The target is the flagellar protein FliT from a Solirubrobacterales bacterium, and the sequence used may be a single domain of it. The binding site is a largely helical surface with an adjoining loop, mixing nonpolar and charged side chains.

Target sequence: MSSAEHGTQQAQTAPYEALARMIERELELTCTRDYEALESLKAEREALIASLPATPPASARAALQRAALMNKRVEIEILRVREALLLDAANVERVGRMARGYSPPRQERRHVEASA

The first template is a 93-residue minibinder with three helices: SEEIKKFIKEQSDFMEEKIKEFYESSDDDDDDDIDEAIELAKEIIEFLSKLIEFLESYSEDVISDDYIDYLKNVRENKIIELKLLKLLKAINQ

In silico complex, binder last:
């Protein structure tokens, strides 16, 4: 009965929801420095954007809002990097670690063992 | 290098203030929030461009190429965000 209308609305909004997921994934790949996977995903994103109508339908508003405003974490990281660079640059190691966007909890040190 | 440090300090103070204002006032679904997000994205892109130039011209031994590549990809993400914000603003205008 209304399956055609439901499918049409999903078809109109699905590309924008996919775009939002691609942008989130690109941020993750950027933070882990997986540039080969990132280049492949960028190509898919550009192809998706090229397939969009010139004027988005009003039904895409919510997905566009999510896609466009998802990257606020990046803004916070940029501010932290700027503050580190404004401090004396005598410690390149600290700047490099902050730029990777993670604290160093990769491998916990069982240092409480009897090491002396 | 003191000129660039002064530029970075001035821009970082400006950017921090604008980001705080955006987050504190953005709980409303107002068109002003979209306009502010557009302006913020433009400012971030410009700051990243200058930061990248600074890091590339200063020293290879001080800042890793991997970090510079990271910043370049962050800038690209903001450029895409800016395009999407403009589309969002154009809906039902």
């Amino acid at each position: 009965m209304s399956s055609a209308e439901h499918g049409t609305q999903q078809a109109q909004t699905a590309p924008y929801e996919a775009l939002a997921r691609m942008i989130e994934r690109e941020l993750e790949l950027t933070c882990t420095r997986d540039y080969e996977a990132l280049e492949s995903l960028k190509a898919e994103r550009e192809a998706l954007i090229a397939s969009l109508p010139a004027t988005p339908p009003a039904s895409a508003r919510a997905a566009l809002q999510r896609a466009a405003l998802m990257n606020k974490r990046v803004e916070i990281e940029i501010l932290r990097v700027r503050e580190a660079l404004l401090l004396d640059a005598a410690n390149v190691e600290r700047v490099g670690r902050m730029a990777r966007g993670y604290s160093p909890p990769r491998q916990e040190r069982r240092h409480v063992e009897a090491s002396a | 290098s003191e000129e660039i440090k002064k530029f970075i300090k001035e821009q970082s103070d400006f950017m921090e203030e604008k980001i705080k204002e955006f987050y504190e006032s953005s709980d409303d679904d107002d068109d002003d929030d979209i306009d502010e997000a557009i302006e913020l994205a433009k400012e971030i892109i410009e700051f990243l461009s200058k930061l990248i130039e600074f890091l590339e011209s200063y020293s290879e031994d001080v800042i890793s190429d991997d970090y510079i590549d990271y910043l370049k990809n962050v800038r690209e993400n903001k450029i895409i965000e800016l395009k999407l914000l403009k589309l969002l603003k154009a809906i039902n205008q």

All structures and binding effects here are model predictions, and experiments might show something different. Each round makes substitutions in the template, the best binder so far, and is judged against it.

## Round 1: Position 78

What happens when Lys78, on the binder's third helix, changes to Gln? The substitution is predicted to be neutral, so the template stays. Lysine forms a salt bridge with the target's Glu75, whereas uncharged glutamine rests against the target's Val74. That charge pair appears dispensable here.

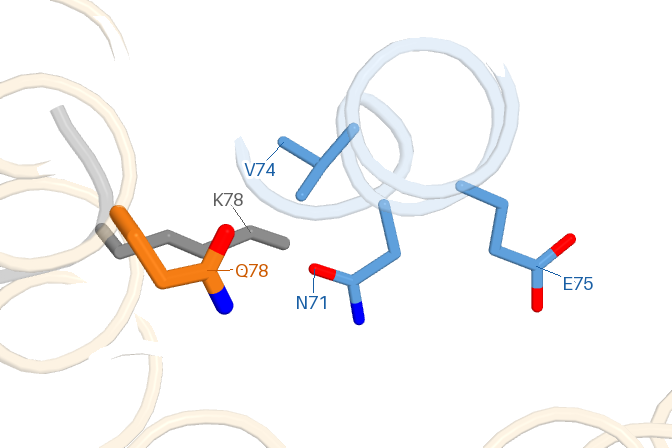
Lys78 to Gln near the target's Asn71, Val74 and Glu75, with the old side chain gray, the new one orange and target residues blue. Each close-up shows one of several predicted models, with close polar atoms joined by dashes; some don't hold up in repeat predictions, and the text doesn't count them.

## Round 2: Positions 16 and 84

How does the binder fare with Glu16 to Arg and Leu84 to Lys? The pair is predicted to destabilize the complex severely and is dropped. In the template, Glu16 on the first helix touches the target's Leu79, and Leu84 on the third nestles among the target's Leu19, Leu64, Ala67 and Ala68. The variant cannot be placed reliably. Burying a charge in that nonpolar pocket is a plausible cause, though Arg16 may contribute.

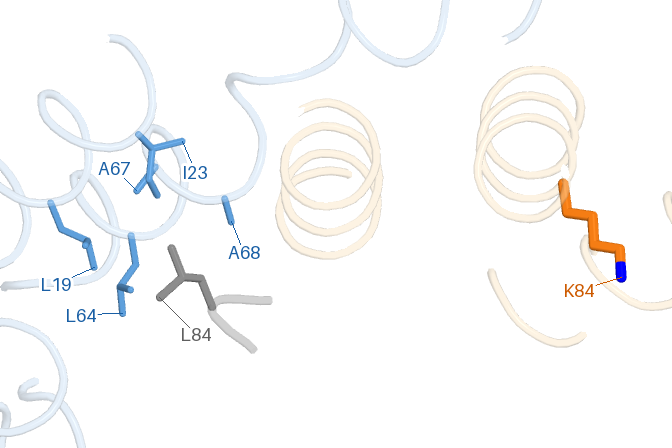
Leu84 to Lys, laid onto the template's pose, with the target's Leu19, Ile23, Leu64, Ala67 and Ala68.

## Round 3: Positions 80 and 88

What about Ile80 to Lys with Leu88 to Phe, both on the third helix? This variant comes out far behind in the prediction and is set aside. Ile80 lies against the target's Arg45, and Leu88 against the target's Arg61, Leu64 and Gln65. The variant's binding mode is uncertain, but lysine might repel Arg45, or the phenyl ring might crowd its neighbors.

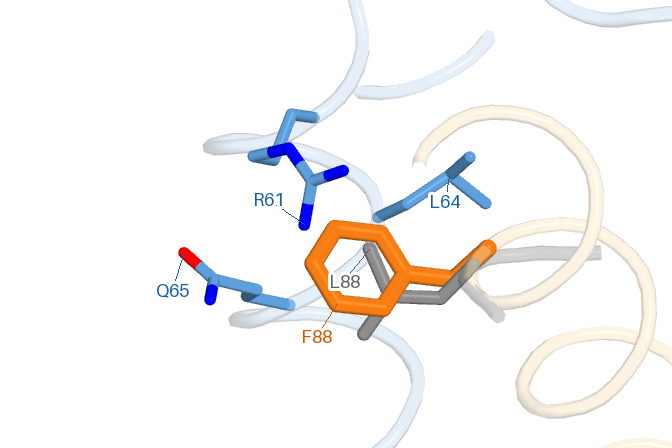
Leu88 to Phe, overlaid on the template's pose, with the target's Arg61, Leu64 and Gln65.

## Round 4: Positions 5 and 78

Does Lys5 to Ile make a difference alongside Lys78 to Gln? The prediction is essentially level, and neither is kept. On the first helix, Lys5 only grazes the target's Leu86, while isoleucine settles on the target's Ala89. Gln78 gives up the salt bridge and hydrogen-bonds to the target's Asn71. The binder also shifts, losing contacts with the target's Glu75 and Leu79, which may cancel any gain.

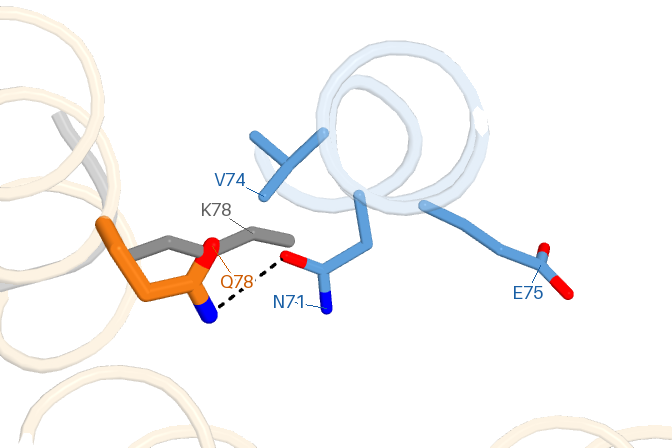
Lys78 to Gln beside the target's Asn71, Val74 and Glu75.

## Round 5: Positions 51 and 84

What follows from Leu51 to Lys and Leu84 to Trp? Together they are predicted to be strongly deleterious, leaving the template in place. Leu51, on the second helix, normally covers the target's Leu85, and Leu84 fills its nonpolar pocket. No dependable pose emerges. Lysine may suit the first spot poorly, or tryptophan may be too bulky for the second. Both replacements of Leu84 come with another substitution, so its importance remains an inference.

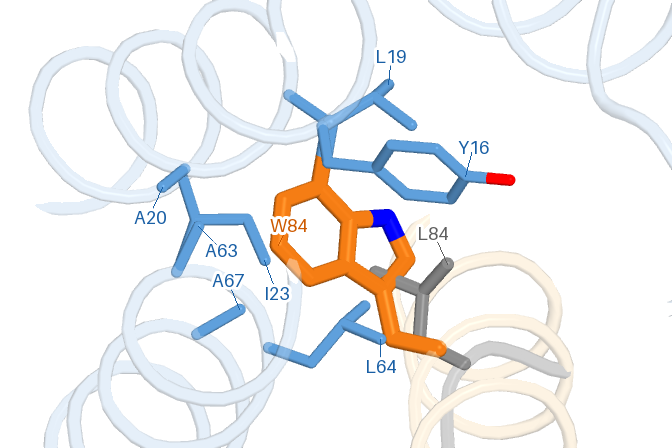
Leu84 to Trp among the target's Tyr16, Leu19, Ala20, Ile23, Ala63, Leu64 and Ala67.

## Round 6: Positions 8 and 78

Where do Ile8 to Val and Lys78 to Gln leave the design? They are predicted to be neutral and are not adopted. On the first helix, valine keeps isoleucine's contact with the target's Leu86 and adds the target's Leu85, so the smaller nonpolar group seems adequate. Gln78 merely brushes the target, again suggesting that the salt bridge matters little.

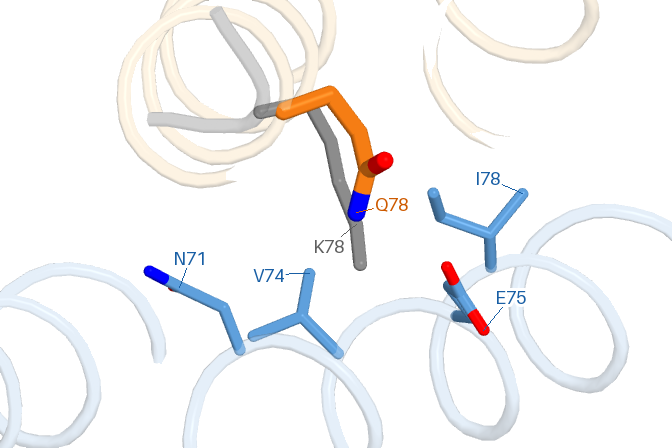
Lys78 to Gln with the target's Asn71, Val74, Glu75 and Ile78.

## Round 7: Position 76

What does Glu76 to Asn do on the third helix? Predicted stability hardly moves, and the template stands. Glutamate pairs with the target's Lys42, which the shorter, uncharged asparagine scarcely reaches. This salt bridge also seems to add little, perhaps because water competes for both charges.

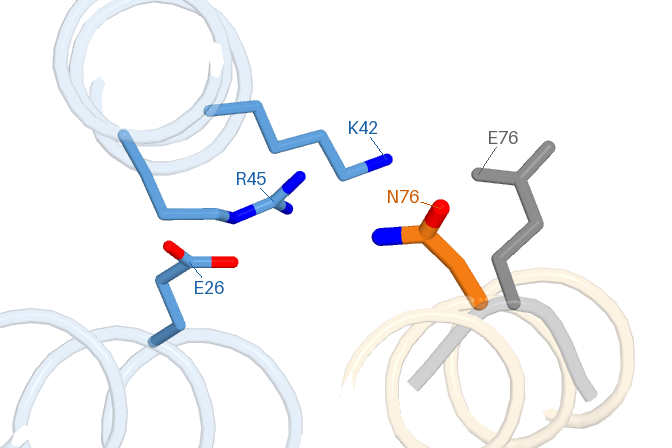
Glu76 to Asn near the target's Glu26, Lys42 and Arg45.

## Round 8: Position 70

How does Tyr70 to Val, on the same helix, compare? It is predicted to stabilize the complex greatly, and the variant becomes the template. Tyrosine lies against the target's Thr30 and Arg33 and makes hydrogen bonds involving the target's Tyr35 and Glu77. Valine instead sits on the target's Arg82 and Leu85 as the binder moves. The binder's Tyr67 now meets Arg82 too, and its Asn73 reaches the target's Ile78, although some second-helix contacts disappear. Removing the large ring probably lets the third helix seat itself better along the target.

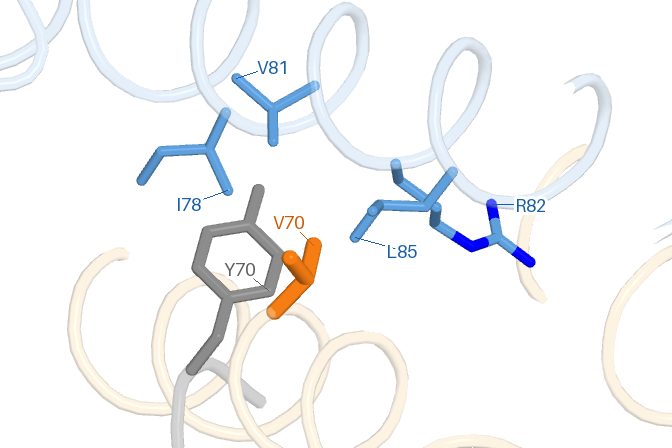
Tyr70 to Val, with the old binder laid onto the new pose, beside the target's Ile78, Val81, Arg82 and Leu85.

## Round 9: Positions 12 and 73

What is the effect of Ser12 to Asp and Asn73 to Asp? The pair comes out ahead in the prediction, and both are carried forward. On the first helix, Asp12 turns serine's hydrogen bond with the target's Arg82 into a salt bridge and also touches the target's Leu86. On the third, Asp73 makes the same exchange with the target's Lys42. Matching these positive charges is a likely benefit, but the pose shifts too, and neither substitution can be credited alone.

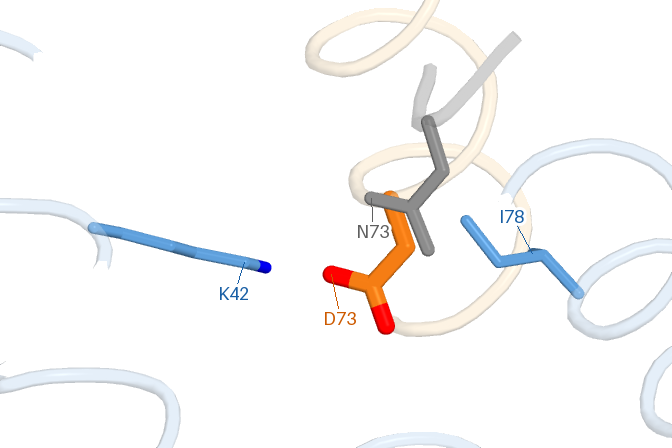
Asn73 to Asp with the target's Lys42 and Ile78.

## Round 10: Position 87

Does Leu87 to Phe, late in the third helix, change the picture? It is predicted to be neutral, so leucine stays. Both side chains contact the target's Pro56 and Leu64, and the ring extends to the target's Ile49 and Leu52. There seems to be room here, but filling it brings no evident reward.

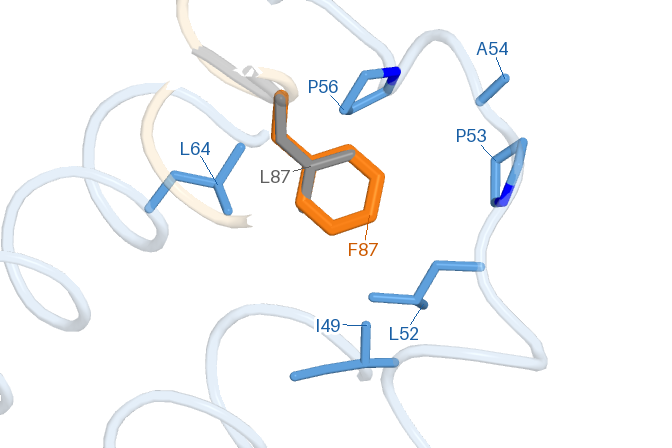
Leu87 to Phe amid the target's Ile49, Leu52, Pro53, Ala54, Pro56 and Leu64.

## Round 11: Positions 28 and 80

And Asp28 to Met with Ile80 to Leu? The variant ties with the template in the prediction and is not retained. Position 28, in a binder loop, only skims the target with either residue. Leu80 keeps isoleucine's contacts with the target's Arg45 and Asn71 and trades the target's Ile49 for Ile23, apparently an even exchange of nonpolar partners.

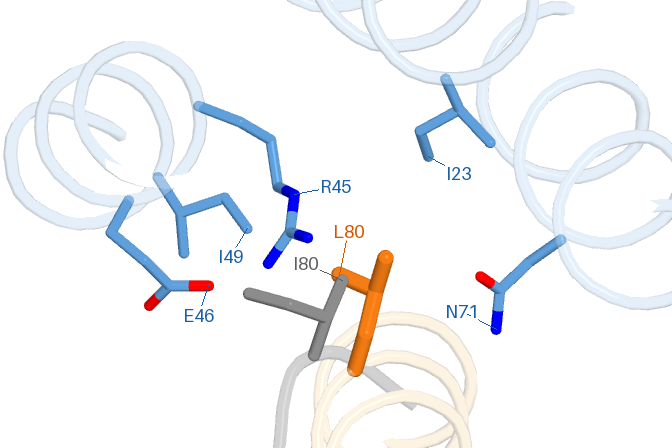
Ile80 to Leu with the target's Ile23, Arg45, Glu46, Ile49 and Asn71.

## Round 12: Position 80

How does Ile80 to Thr fare? It too is predicted to be neutral, and isoleucine remains. The smaller, polar threonine loses the target's Ile49 but hydrogen-bonds to the target's Arg45, which may compensate.

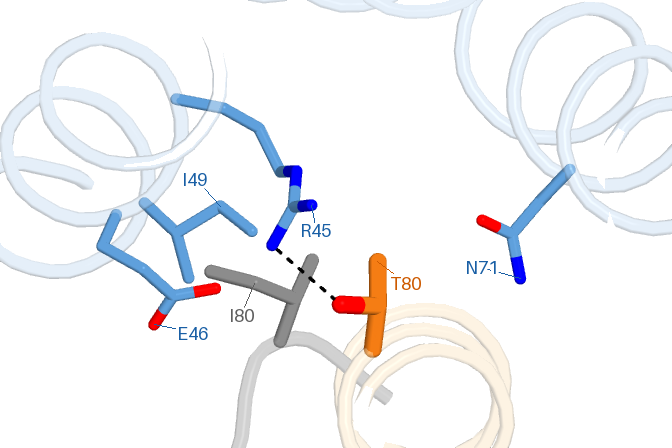
Ile80 to Thr beside the target's Arg45, Glu46, Ile49 and Asn71.

## Round 13: Position 80

What if Ile80 changes to Tyr? Predicted stability is again about the same, and the template is unchanged. Tyrosine retains isoleucine's partners and adds the target's Leu19 and Ile23, with a shift in pose. This position appears to accept uncharged side chains of quite different sizes.

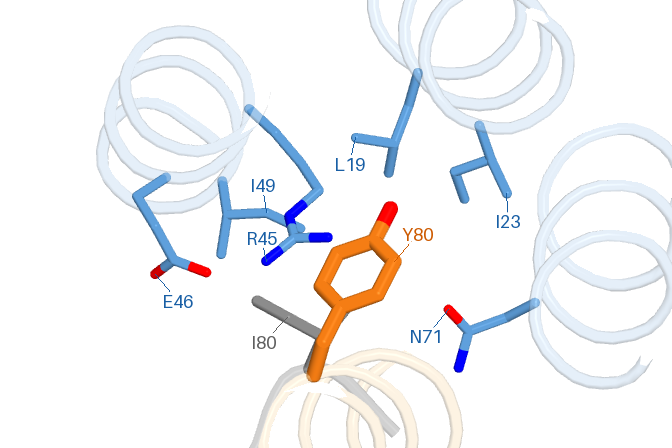
Ile80 to Tyr among the target's Leu19, Ile23, Arg45, Glu46, Ile49 and Asn71.

## Round 14: Position 81

What comes of Glu81 to Arg on the third helix? The charge reversal is predicted to be neutral and is passed over. Glutamate sits near the target's similarly charged Glu75, while arginine hydrogen-bonds to the target's Asn71 and Ala68 backbone. These look like gains, but contacts elsewhere both form and break, and they do not clearly explain the tie.

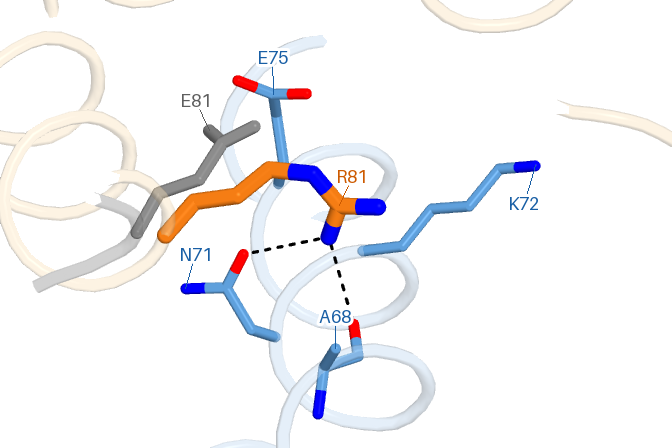
Glu81 to Arg with the target's Ala68, Asn71, Lys72 and Glu75.

## Round 15: Positions 76 and 78

How do Glu76 to Asp and Lys78 to Gln work together? They are predicted to be beneficial, giving a new template. Glu76 bridges to the target's Lys42 and Arg45, whereas the shorter aspartate has no lasting contact. Gln78 replaces lysine's salt bridge to the target's Glu75 with a hydrogen bond.

The binder shifts, and its Asp73 loses the bridge to Lys42. Meanwhile its Ser64, Val74 and Glu81 engage the target's Ala89, Leu79 and Asn71, respectively. The new seating may outweigh the lost bridges. Gln78 is neutral in earlier rounds, so the gain may depend on Asp76 or on the changed template.

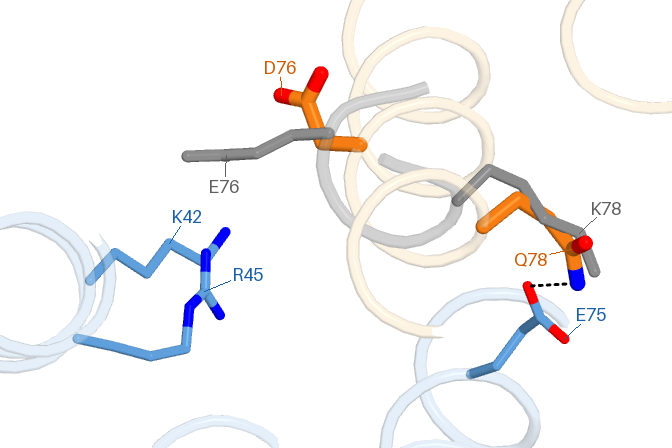
Lys78 to Gln and Glu76 to Asp with the target's Lys42, Arg45 and Glu75.

## Round 16: Positions 12 and 78

What do Asp12 to Asn and Gln78 to Val bring? The variant comes out behind in the prediction and is discarded. Asn12 still touches the target's Arg82 but loses the salt bridge and the contact with the target's Leu86. Val78 cannot hydrogen-bond to the target's Glu75 and hardly meets it. Either loss could be responsible, and the return of the binder's Asp73 bridge to the target's Lys42 does not make up the difference.

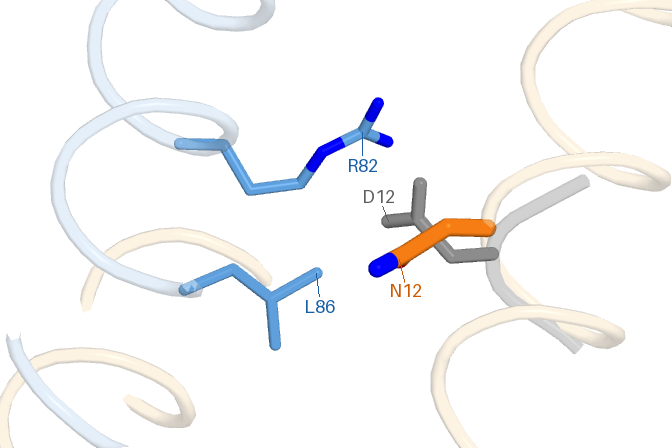
Asp12 to Asn with the target's Arg82 and Leu86.

## What the target wants

The best design comes from round 15 and carries Ser12 to Asp, Tyr70 to Val, Asn73 to Asp, Glu76 to Asp and Lys78 to Gln. It comes out far ahead of the starting binder in the prediction, with a confidently modelled interface.

Its sequence is: SEEIKKFIKEQDDFMEEKIKEFYESSDDDDDDDIDEAIELAKEIIEFLSKLIEFLESYSEDVISDDYIDVLKDVRDNQIIELKLLKLLKAINQ

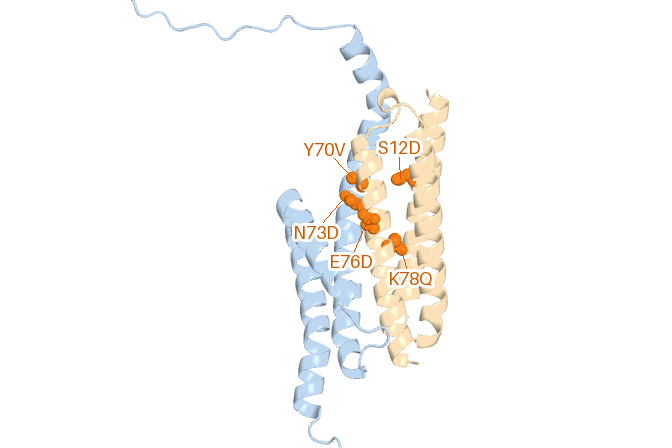
The whole final complex, with the target pale blue, the binder pale orange and side chains that differ from the start as orange spheres.

The predictions favor an interface carried by the binder's third helix and supported by its first. The clearest preference is for compact, nonpolar valine over tyrosine at binder position 70, against the target's Val81, Arg82 and Leu85. Farther along, the binder's Leu84, Leu87, Leu88 and Ile91 cover the patch around the target's Pro56, Arg61, Leu64 and Ala68, where medium-sized nonpolar side chains appear suitable.

On evidence from paired substitutions, the predictions also favor an acidic binder residue 12 facing the target's Arg82 and a polar residue 78 facing the target's Glu75. Binder positions 80 and 87 tolerate rings without a predicted gain, and the salt bridges to the target's Lys42 seem optional.

The changes to avoid are charge or extra bulk at binder position 84, lysine at 51 or 80, arginine at 16 and phenylalanine at 88. Each appears only in a pair predicted to be strongly deleterious, so some may be harmless alone.